Side-chain swaps in a nanobody against dihydroneopterin aldolase

Target, dihydroneopterin aldolase: MTSHSQALRQILSQNQAVTALFLEKIIRDVDIGVHEHEIGNFQRLSFDLHVMIRGDSQPKNDEIADVLNYEYLIAALDETLNSERVSLLETLANRLLDRILQPELVESATVVITKLDVLDGDGHLGCSITRMK

Starting nanobody, numbered sequentially rather than by an antibody scheme: EVQLVESGGGVVQPGGSLRLSCAASGSLSEFSVMYWYRQAAGIERELIATILKSGDTRYVDSVKGRFTISRDNSENTMYLQMNSLRAEDTGLYYCAAVRTEDGKPRQYWGQGTLVTVSS

Computed backbone of the complex, before any changes:
């Protein structure tokens, strides 16, 4: 869990968002980038996804159909990665947000994408985008 | 400038096999990565298999163990061997390839070949 994602979630919760759903440190091999040395090589990307859900968050019937769950986040991620290639992390993050924000109950989301194979493990490099409806 | 042409689609029974081909008008060695996508009716096109110039491959879970992507640079052709076909494999299958032009990636697409798995 990145400290950046933790800080954003805490701020959003103070604004009366009652439920946060999250998925963190999900690693995928992704073909992305604009530079010649990046094209044709898989890069390991780590994804942190944080979603704020409308304030009446209690499920009415204790049924999986009454709540969003982690499976929708995994599906949104993999559908995004399995769509057409993009070159920029920002483009990927925005496409992922487009899918994550589709359910009516979702009020905001944060996507953090971290490149794991840069800096030889000395630090982190990535992109963080938060979008509110 | 570069054309990709798929062939080998057709009608097959569940459990059957097909081999799709993607012929390139230029040299395959110019492409850093090649893909197969499929598109079922009414659904967005999805990536199903990737092959790097190095020969490394990746597959989506729904086709792992059943489909094999390969490339033959001497024949300028990429292949998709599809075994144990299922009704949900029905769709248009597209090949795609990326090469660098003027320092930027450019992706080329084929026209698609139809695979129908009849139950």
């Amino acid at each position: 869990m990145t400290s950046h994602s933790q800080a954003l979630r805490q701020i959003l919760s103070q604004n009366q968002a009652v439920t946060a759903l999250f998925l963190e440190k999900i690693i995928r091999d992704v073909d992305i980038g604009v530079h010649e040395h990046e094209i044709g090589n898989f890069q390991r990307l780590s994804f942190d996804l944080h979603v704020m859900i409308r304030g009446d968050s209690q499920p009415k019937n204790d049924e999986i159909a009454d709540v969003l769950n982690y499976e929708y986040l995994i599906a949104a991620l993999d559908e995004t990665l399995n769509s057409e290639r993009v070159s920029l992390l920002e483009t990927l993050a925005n496409r992922l947000l487009d899918r994550i924000l589709q359910p009516e109950l979702v009020e905001s989301a944060t996507v953090v994408i971290t490149k794991l194979d840069v800096l030889d493990g000395d630090g982190h490099l990535g992109c963080s985008i938060t979008r509110m409806k | 400038e570069v054309q990709l042409v798929e062939s080998g689609g057709g009608v097959v029974q569940p459990g059957g096999s097909l081999r799709l081909s993607c012929a390139a008008s230029g040299s395959l060695s110019e492409f850093s990565v090649m893909y197969w996508y499929r598109q079922a009716a009414g659904i967005e096109r999805e990536l199903i298999a990737t092959i790097l110039k190095s020969g490394d491959t990746r597959y989506v879970d729904s086709v792992k163990g059943r489909f094999t992507i390969s490339r033959d640079n001497s024949e300028n052709t990429m292949y998709l061997q599809m075994n144990s076909l299922r009704a949900e494999d029905t769709g248009l299958y597209y090949c795609a390839a990326v090469r660098t032009e003027d320092g930027k990636p450019r992706q080329y697409w084929g026209q698609g070949t139809l695979v129908t798995v009849s139950s």

Every structure and outcome here is a computed prediction, not a laboratory measurement.

1. Problem: The binder's Arg58, in CDR2, forms a salt bridge with target Asp29 and rests against target Phe42. What does Arg58Tyr do? Solution: The modelled interface deteriorates relative to the starting design, which remains the baseline. The variant cannot be placed reliably, perhaps because tyrosine has no positive charge to pair with Asp29.

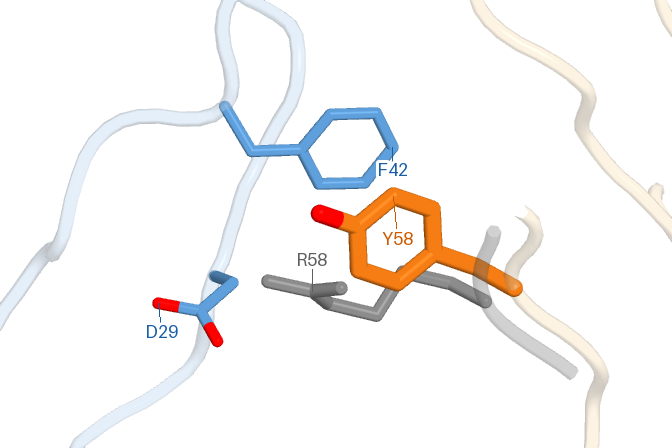
Arg58Tyr, with the old side chain gray, the new one orange, and target Asp29 and Phe42 blue. Throughout, dashed lines are the polar contacts of just the one model drawn; the text follows the consensus of the predictions, so the two can differ.

2. Problem: Binder Leu52 (CDR2) contacts target Gly40 and Phe42, while binder Pro105 (CDR3) contacts target Val34 and Ile39. How do Leu52Lys and Pro105Gly fare together? Solution: They bring a predicted loss, with no dependable pose. Added charge at a nonpolar contact or a looser loop could be responsible.

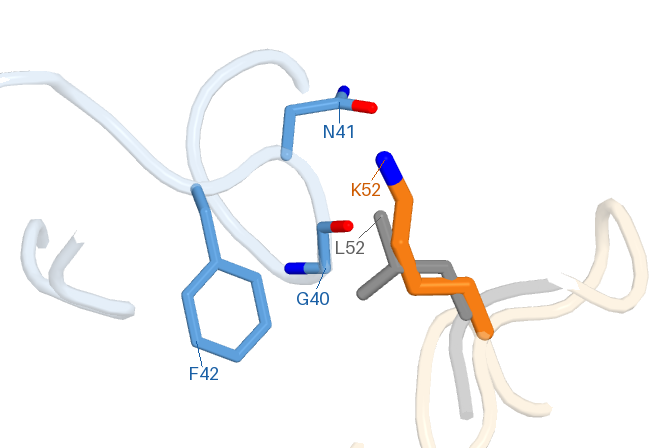
Leu52Lys with target Gly40, Asn41 and Phe42.

3. Problem: Binder Lys104 (CDR3) has no consistent target contact. What follows from reversing its charge with Lys104Glu? Solution: The swap is predicted to be tolerated, without gain, so the baseline keeps lysine. Glutamate finds no steady partner either, suggesting that charge matters little here.

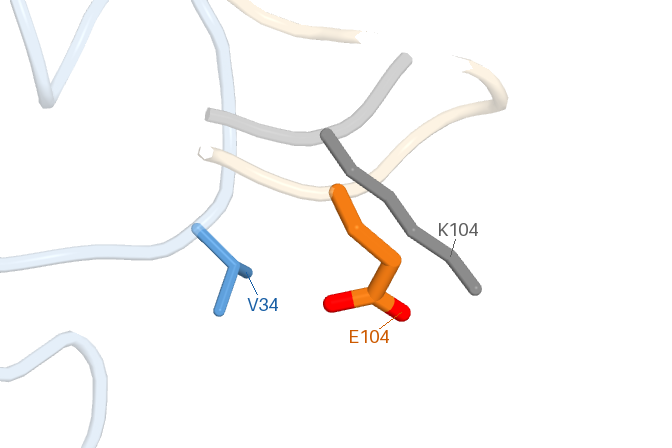
Lys104Glu with target Val34.

4. Problem: Binder Leu52 lies against target Gly40 and Phe42. What is the effect of Leu52Trp? Solution: It is predicted to be damaging. The new contacts are uncertain, but the indole ring may be too bulky so near the target's backbone.

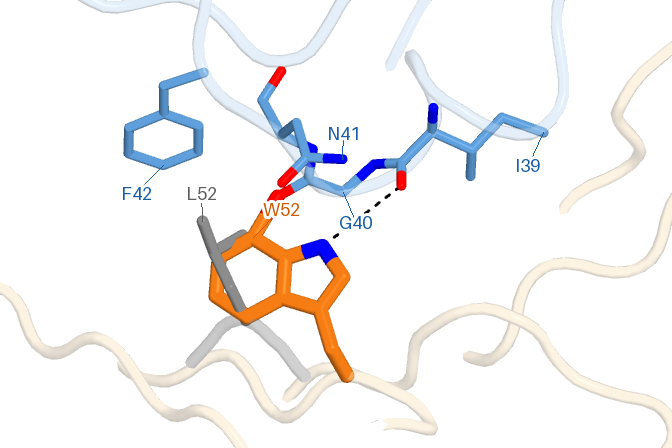
Leu52Trp with target Ile39, Gly40, Asn41 and Phe42.

5. Problem: At the same contact with target Gly40 and Phe42, how does the binder swap Leu52Tyr fare? Solution: The result is a predicted loss. No trustworthy pose emerges, and together with tryptophan this suggests that large rings fit poorly here.

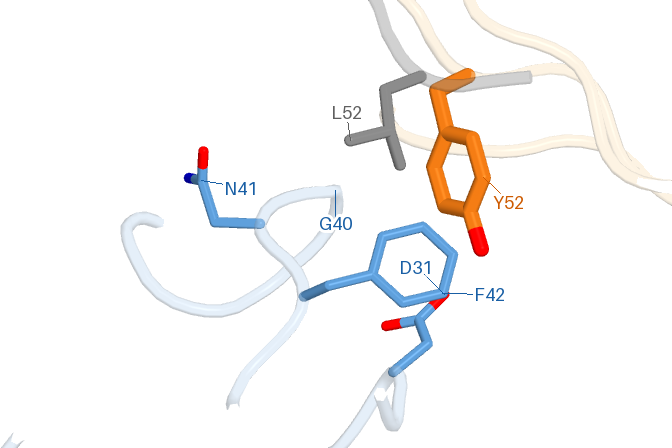
Leu52Tyr with target Asp31, Gly40, Asn41 and Phe42.

6. Problem: Binder Arg58 reaches both Asp29 and Phe42 on the target. What happens with Arg58Asn? Solution: The modelled interface deteriorates, and the binder's placement becomes unclear. Asparagine is neutral, like tyrosine, so the missing salt bridge plausibly explains both results.

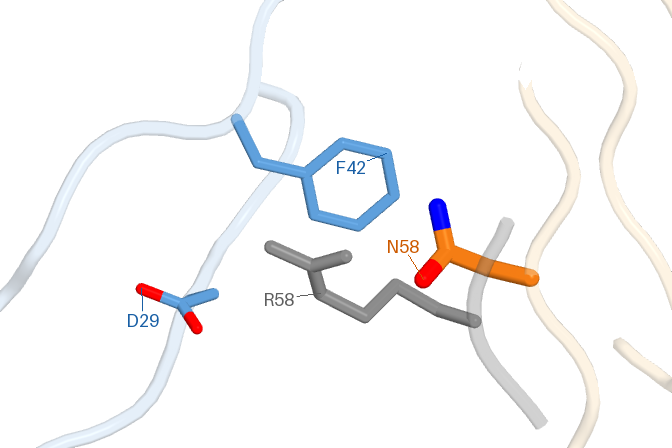
Arg58Asn with target Asp29 and Phe42.

7. Problem: In the binder's CDR2, Thr50 touches target Phe42, and Leu52 touches target Gly40 and Phe42. What comes of combining Thr50Asn and Leu52Tyr? Solution: The pair is predicted to be damaging and leaves the contacts unresolved. Leu52Tyr alone is already unfavorable, so asparagine's effect is unknown.

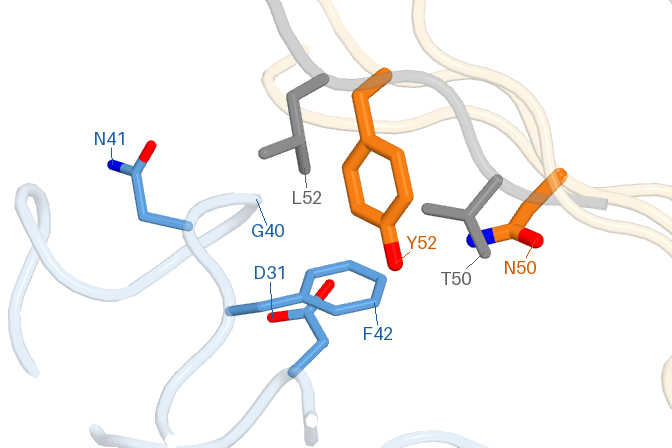
Leu52Tyr and Thr50Asn with target Asp31, Gly40, Asn41 and Phe42.

8. Problem: Binder Tyr35 (CDR1) hydrogen-bonds to target Asp31, and binder Val98 (CDR3) grazes target Ile39 and Arg85. What do Tyr35Val and Val98Ile do? Solution: Together they give a predicted loss and an uncertain pose. Valine cannot keep the hydrogen bond and isoleucine may crowd its neighbors, but neither swap is isolated.

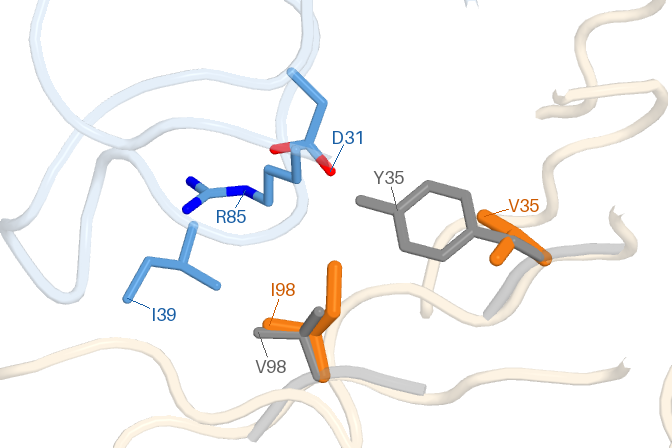
Val98Ile and Tyr35Val, overlaid on the earlier design's pose, with target Asp31, Ile39 and Arg85.

9. Problem: Binder Ser32 (CDR1) touches target Ile39, and binder Pro105 meets target Val34 and Ile39. How do Ser32Tyr and Pro105Ala compare with the baseline? Solution: The modelled interface deteriorates. Without a reliable placement, tyrosine's bulk and the removal of proline's rigid ring are both possible causes.

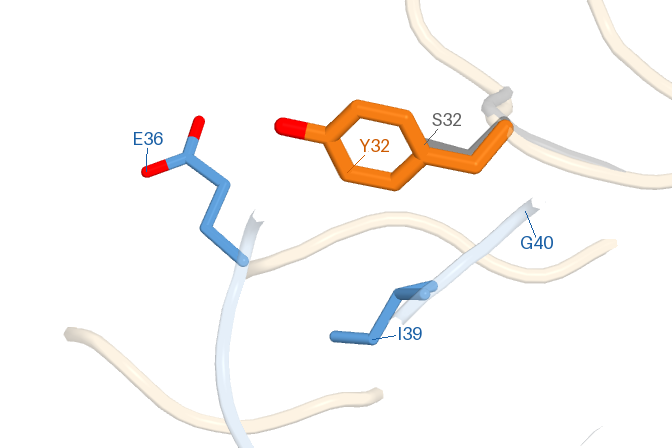
Ser32Tyr, overlaid on the earlier design's pose, with target Glu36, Ile39 and Gly40.

10. Problem: Binder Val33 (CDR1) sits against target Gly40. What does Val33Leu change? Solution: This swap is predicted to be damaging, and its contacts cannot be assigned. Both residues are nonpolar, so leucine's greater length or different branching is the likely cause.

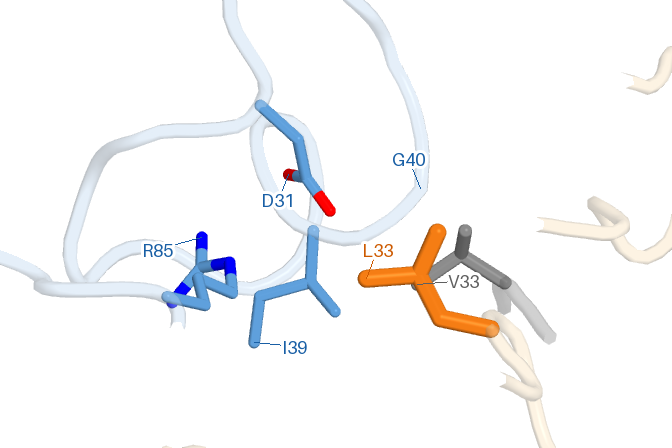
Val33Leu with target Asp31, Ile39, Gly40 and Arg85.

11. Problem: Binder Ser32 rests against target Ile39. What is the effect of Ser32Gln? Solution: It is predicted to be advantageous and joins the baseline. Glutamine also rests against Ile39, so no new partner explains the gain, though its longer chain may cover that residue better.

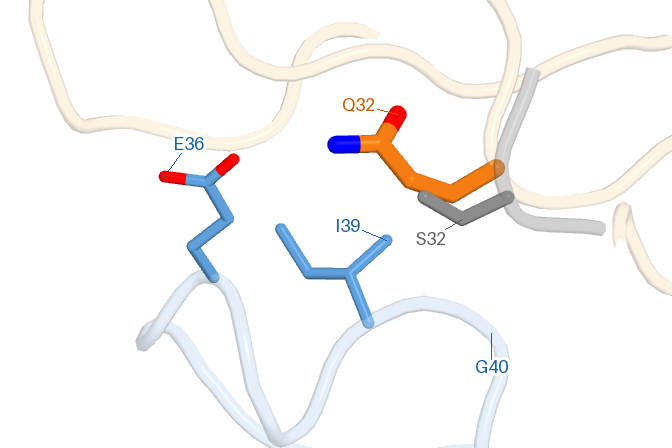
Ser32Gln with target Glu36, Ile39 and Gly40.

12. Problem: Binder Tyr35 hydrogen-bonds to target Asp31, and binder Thr100 (CDR3) now only brushes target Glu36 and Ile39. What follows from Tyr35Leu with Thr100Ser? Solution: The modelled interface improves, and both swaps are carried forward. Leu35 has no steady target contact, while Ser100 settles against Glu36. Elsewhere, binder Gln32 gains a hydrogen bond to Glu36, binder Val98 closes on Ile39, and binder Val33 trades target Gly40 for Ile39. Binder Thr50 and Leu52 lose contact with target Phe42. The smaller side chains may let the binder shift toward Glu36 and Ile39, though neither swap can be credited alone.

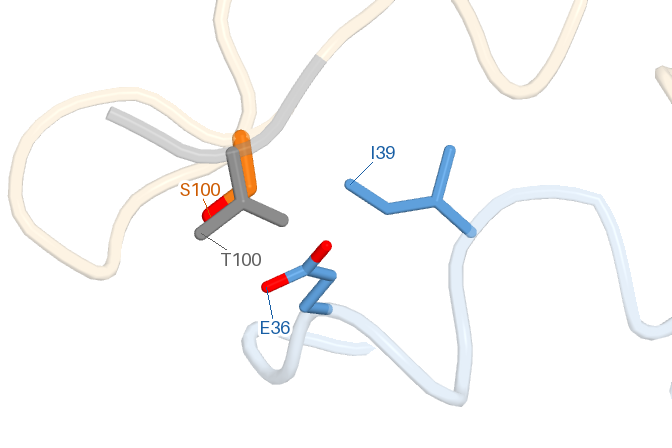
Thr100Ser with target Glu36 and Ile39.

13. Problem: Binder Val33 now leans on target Ile39. How does Val33Asn fare? Solution: It causes a large predicted loss, leaving no credible pose. A polar amide is probably a poor partner for isoleucine's hydrocarbon side chain.

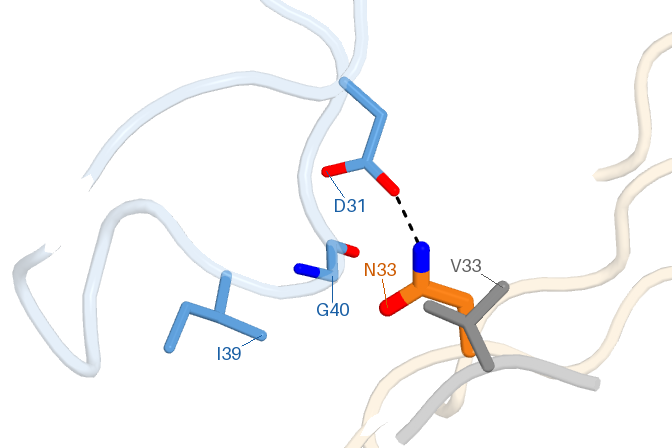
Val33Asn with target Asp31, Ile39 and Gly40.

14. Problem: Binder Lys104 now makes a marginal contact with target Val34. What does Lys104Val do? Solution: The modelled interface deteriorates. Valine has no lasting target partner, and the contacts do not explain why it fares worse than glutamate.

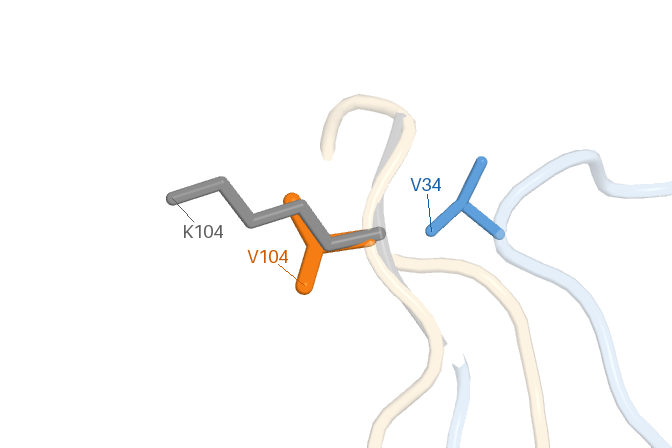
Lys104Val with target Val34.

15. Problem: Binder Arg58 pairs with target Asp29 and touches target Phe42, while binder Val98 meets target Ile39. What comes of Arg58Asn with Val98Asp? Solution: The pair is predicted to be severely damaging, with the pose left in doubt. Arg58Asn is unfavorable alone on the earlier baseline, and a charge beside nonpolar Ile39 may add to the cost.

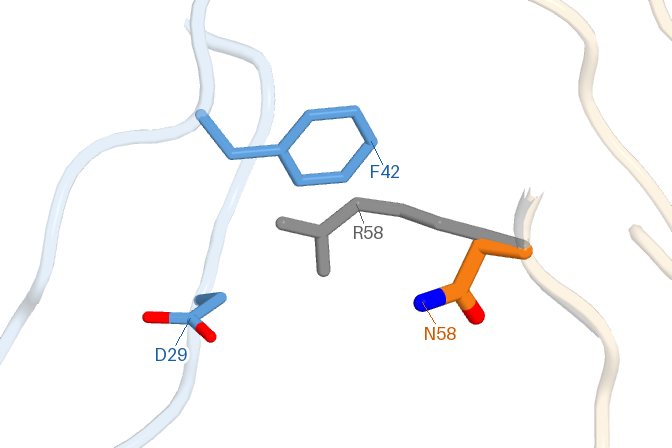
Arg58Asn, overlaid on the earlier design's pose, with target Asp29 and Phe42.

16. Problem: Binder Leu52 now rests only on target Gly40. What happens with Leu52Val? Solution: A predicted gain puts valine into the baseline. It keeps the Gly40 contact, binder Thr50 regains target Phe42, and binder Val33 loosens from target Ile39. A shorter nonpolar side chain may let CDR2 sit closer, consistent with the losses for larger residues.

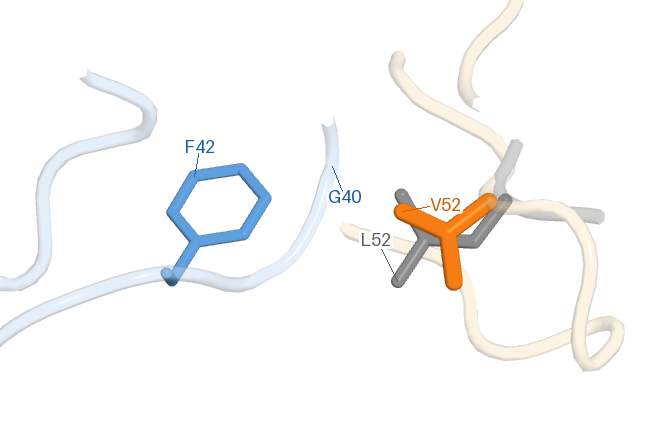
Leu52Val with target Gly40 and Phe42.

17. Problem: Binder Gln32 hydrogen-bonds to target Glu36 and touches target Ile39, while binder Pro105 lies against target Val34 and Ile39. How do Gln32Asn and Pro105Tyr fare? Solution: The modelled interface deteriorates sharply, and no clear placement remains. The shorter amide may miss Glu36, or tyrosine may disrupt CDR3's fit.

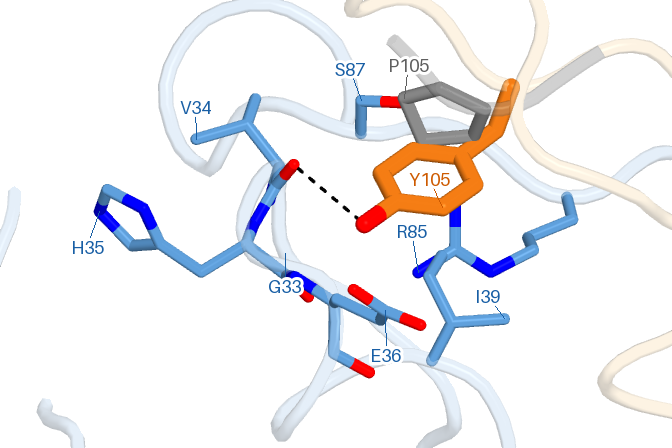
Pro105Tyr with target Gly33, Val34, His35, Glu36, Ile39, Arg85 and Ser87.

18. Problem: Binder Val33 now just skims target Asp31, Ile39 and Gly40. What is the effect of Val33Tyr? Solution: The predicted loss is large, and the new contacts are undetermined. As with leucine, there may be too little room, however light valine's contacts appear.

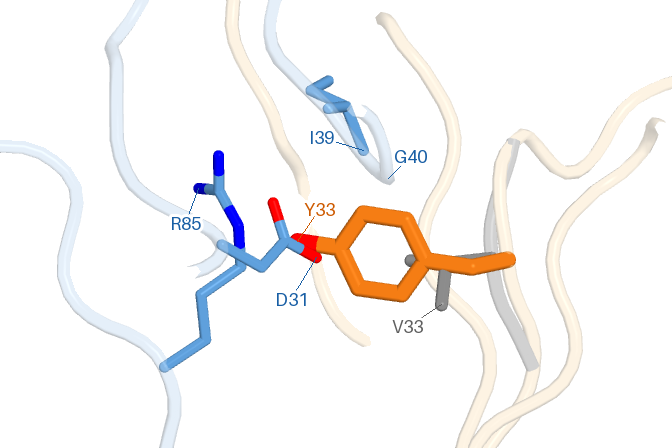
Val33Tyr, overlaid on the earlier design's pose, with target Asp31, Ile39, Gly40 and Arg85.

The best design carries Ser32Gln, Tyr35Leu, Leu52Val and Thr100Ser. It shows a large predicted gain over the start, and its interface is modelled with moderate confidence.

Final nanobody: EVQLVESGGGVVQPGGSLRLSCAASGSLSEFQVMLWYRQAAGIERELIATIVKSGDTRYVDSVKGRFTISRDNSENTMYLQMNSLRAEDTGLYYCAAVRSEDGKPRQYWGQGTLVTVSS

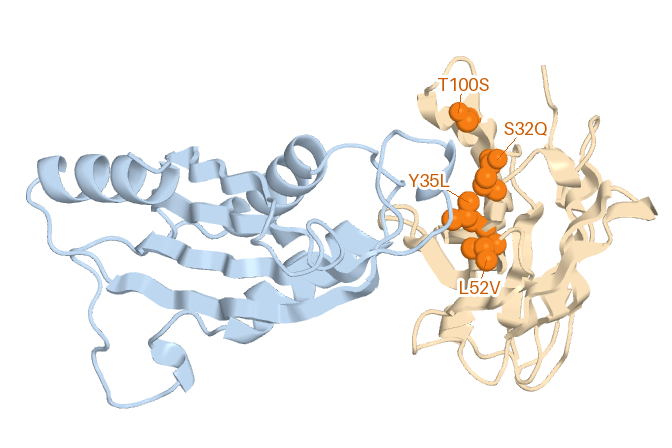
The final complex, with the target pale blue, the binder pale orange and the side chains that differ from the start as orange spheres.

Against this target, the predictions favor compact side chains on the patch formed by its Val34, Ile39, Gly40 and Phe42. The binder supplies Thr50 for Phe42, Val52 for Gly40, Val98 for Ile39, and Pro105 for Val34 and Ile39, although positions 50, 98 and 105 are tested only in paired swaps. They also favor polar partners for the nearby acids: binder Arg58 for target Asp29, and binder Gln32, alongside Ser100, for target Glu36. The hydrogen bond from binder position 35 to target Asp31 appears dispensable.

The binder's framework contacts persist but are untested: Glu44 forms a salt bridge with target Arg99, Leu47 shares a backbone hydrogen bond with target Asn82, and Trp109 lies against target Glu84. On the binder, the predictions argue against neutral replacements at 58, aromatic rings at 52, larger or polar residues in place of Val33, and valine at 104.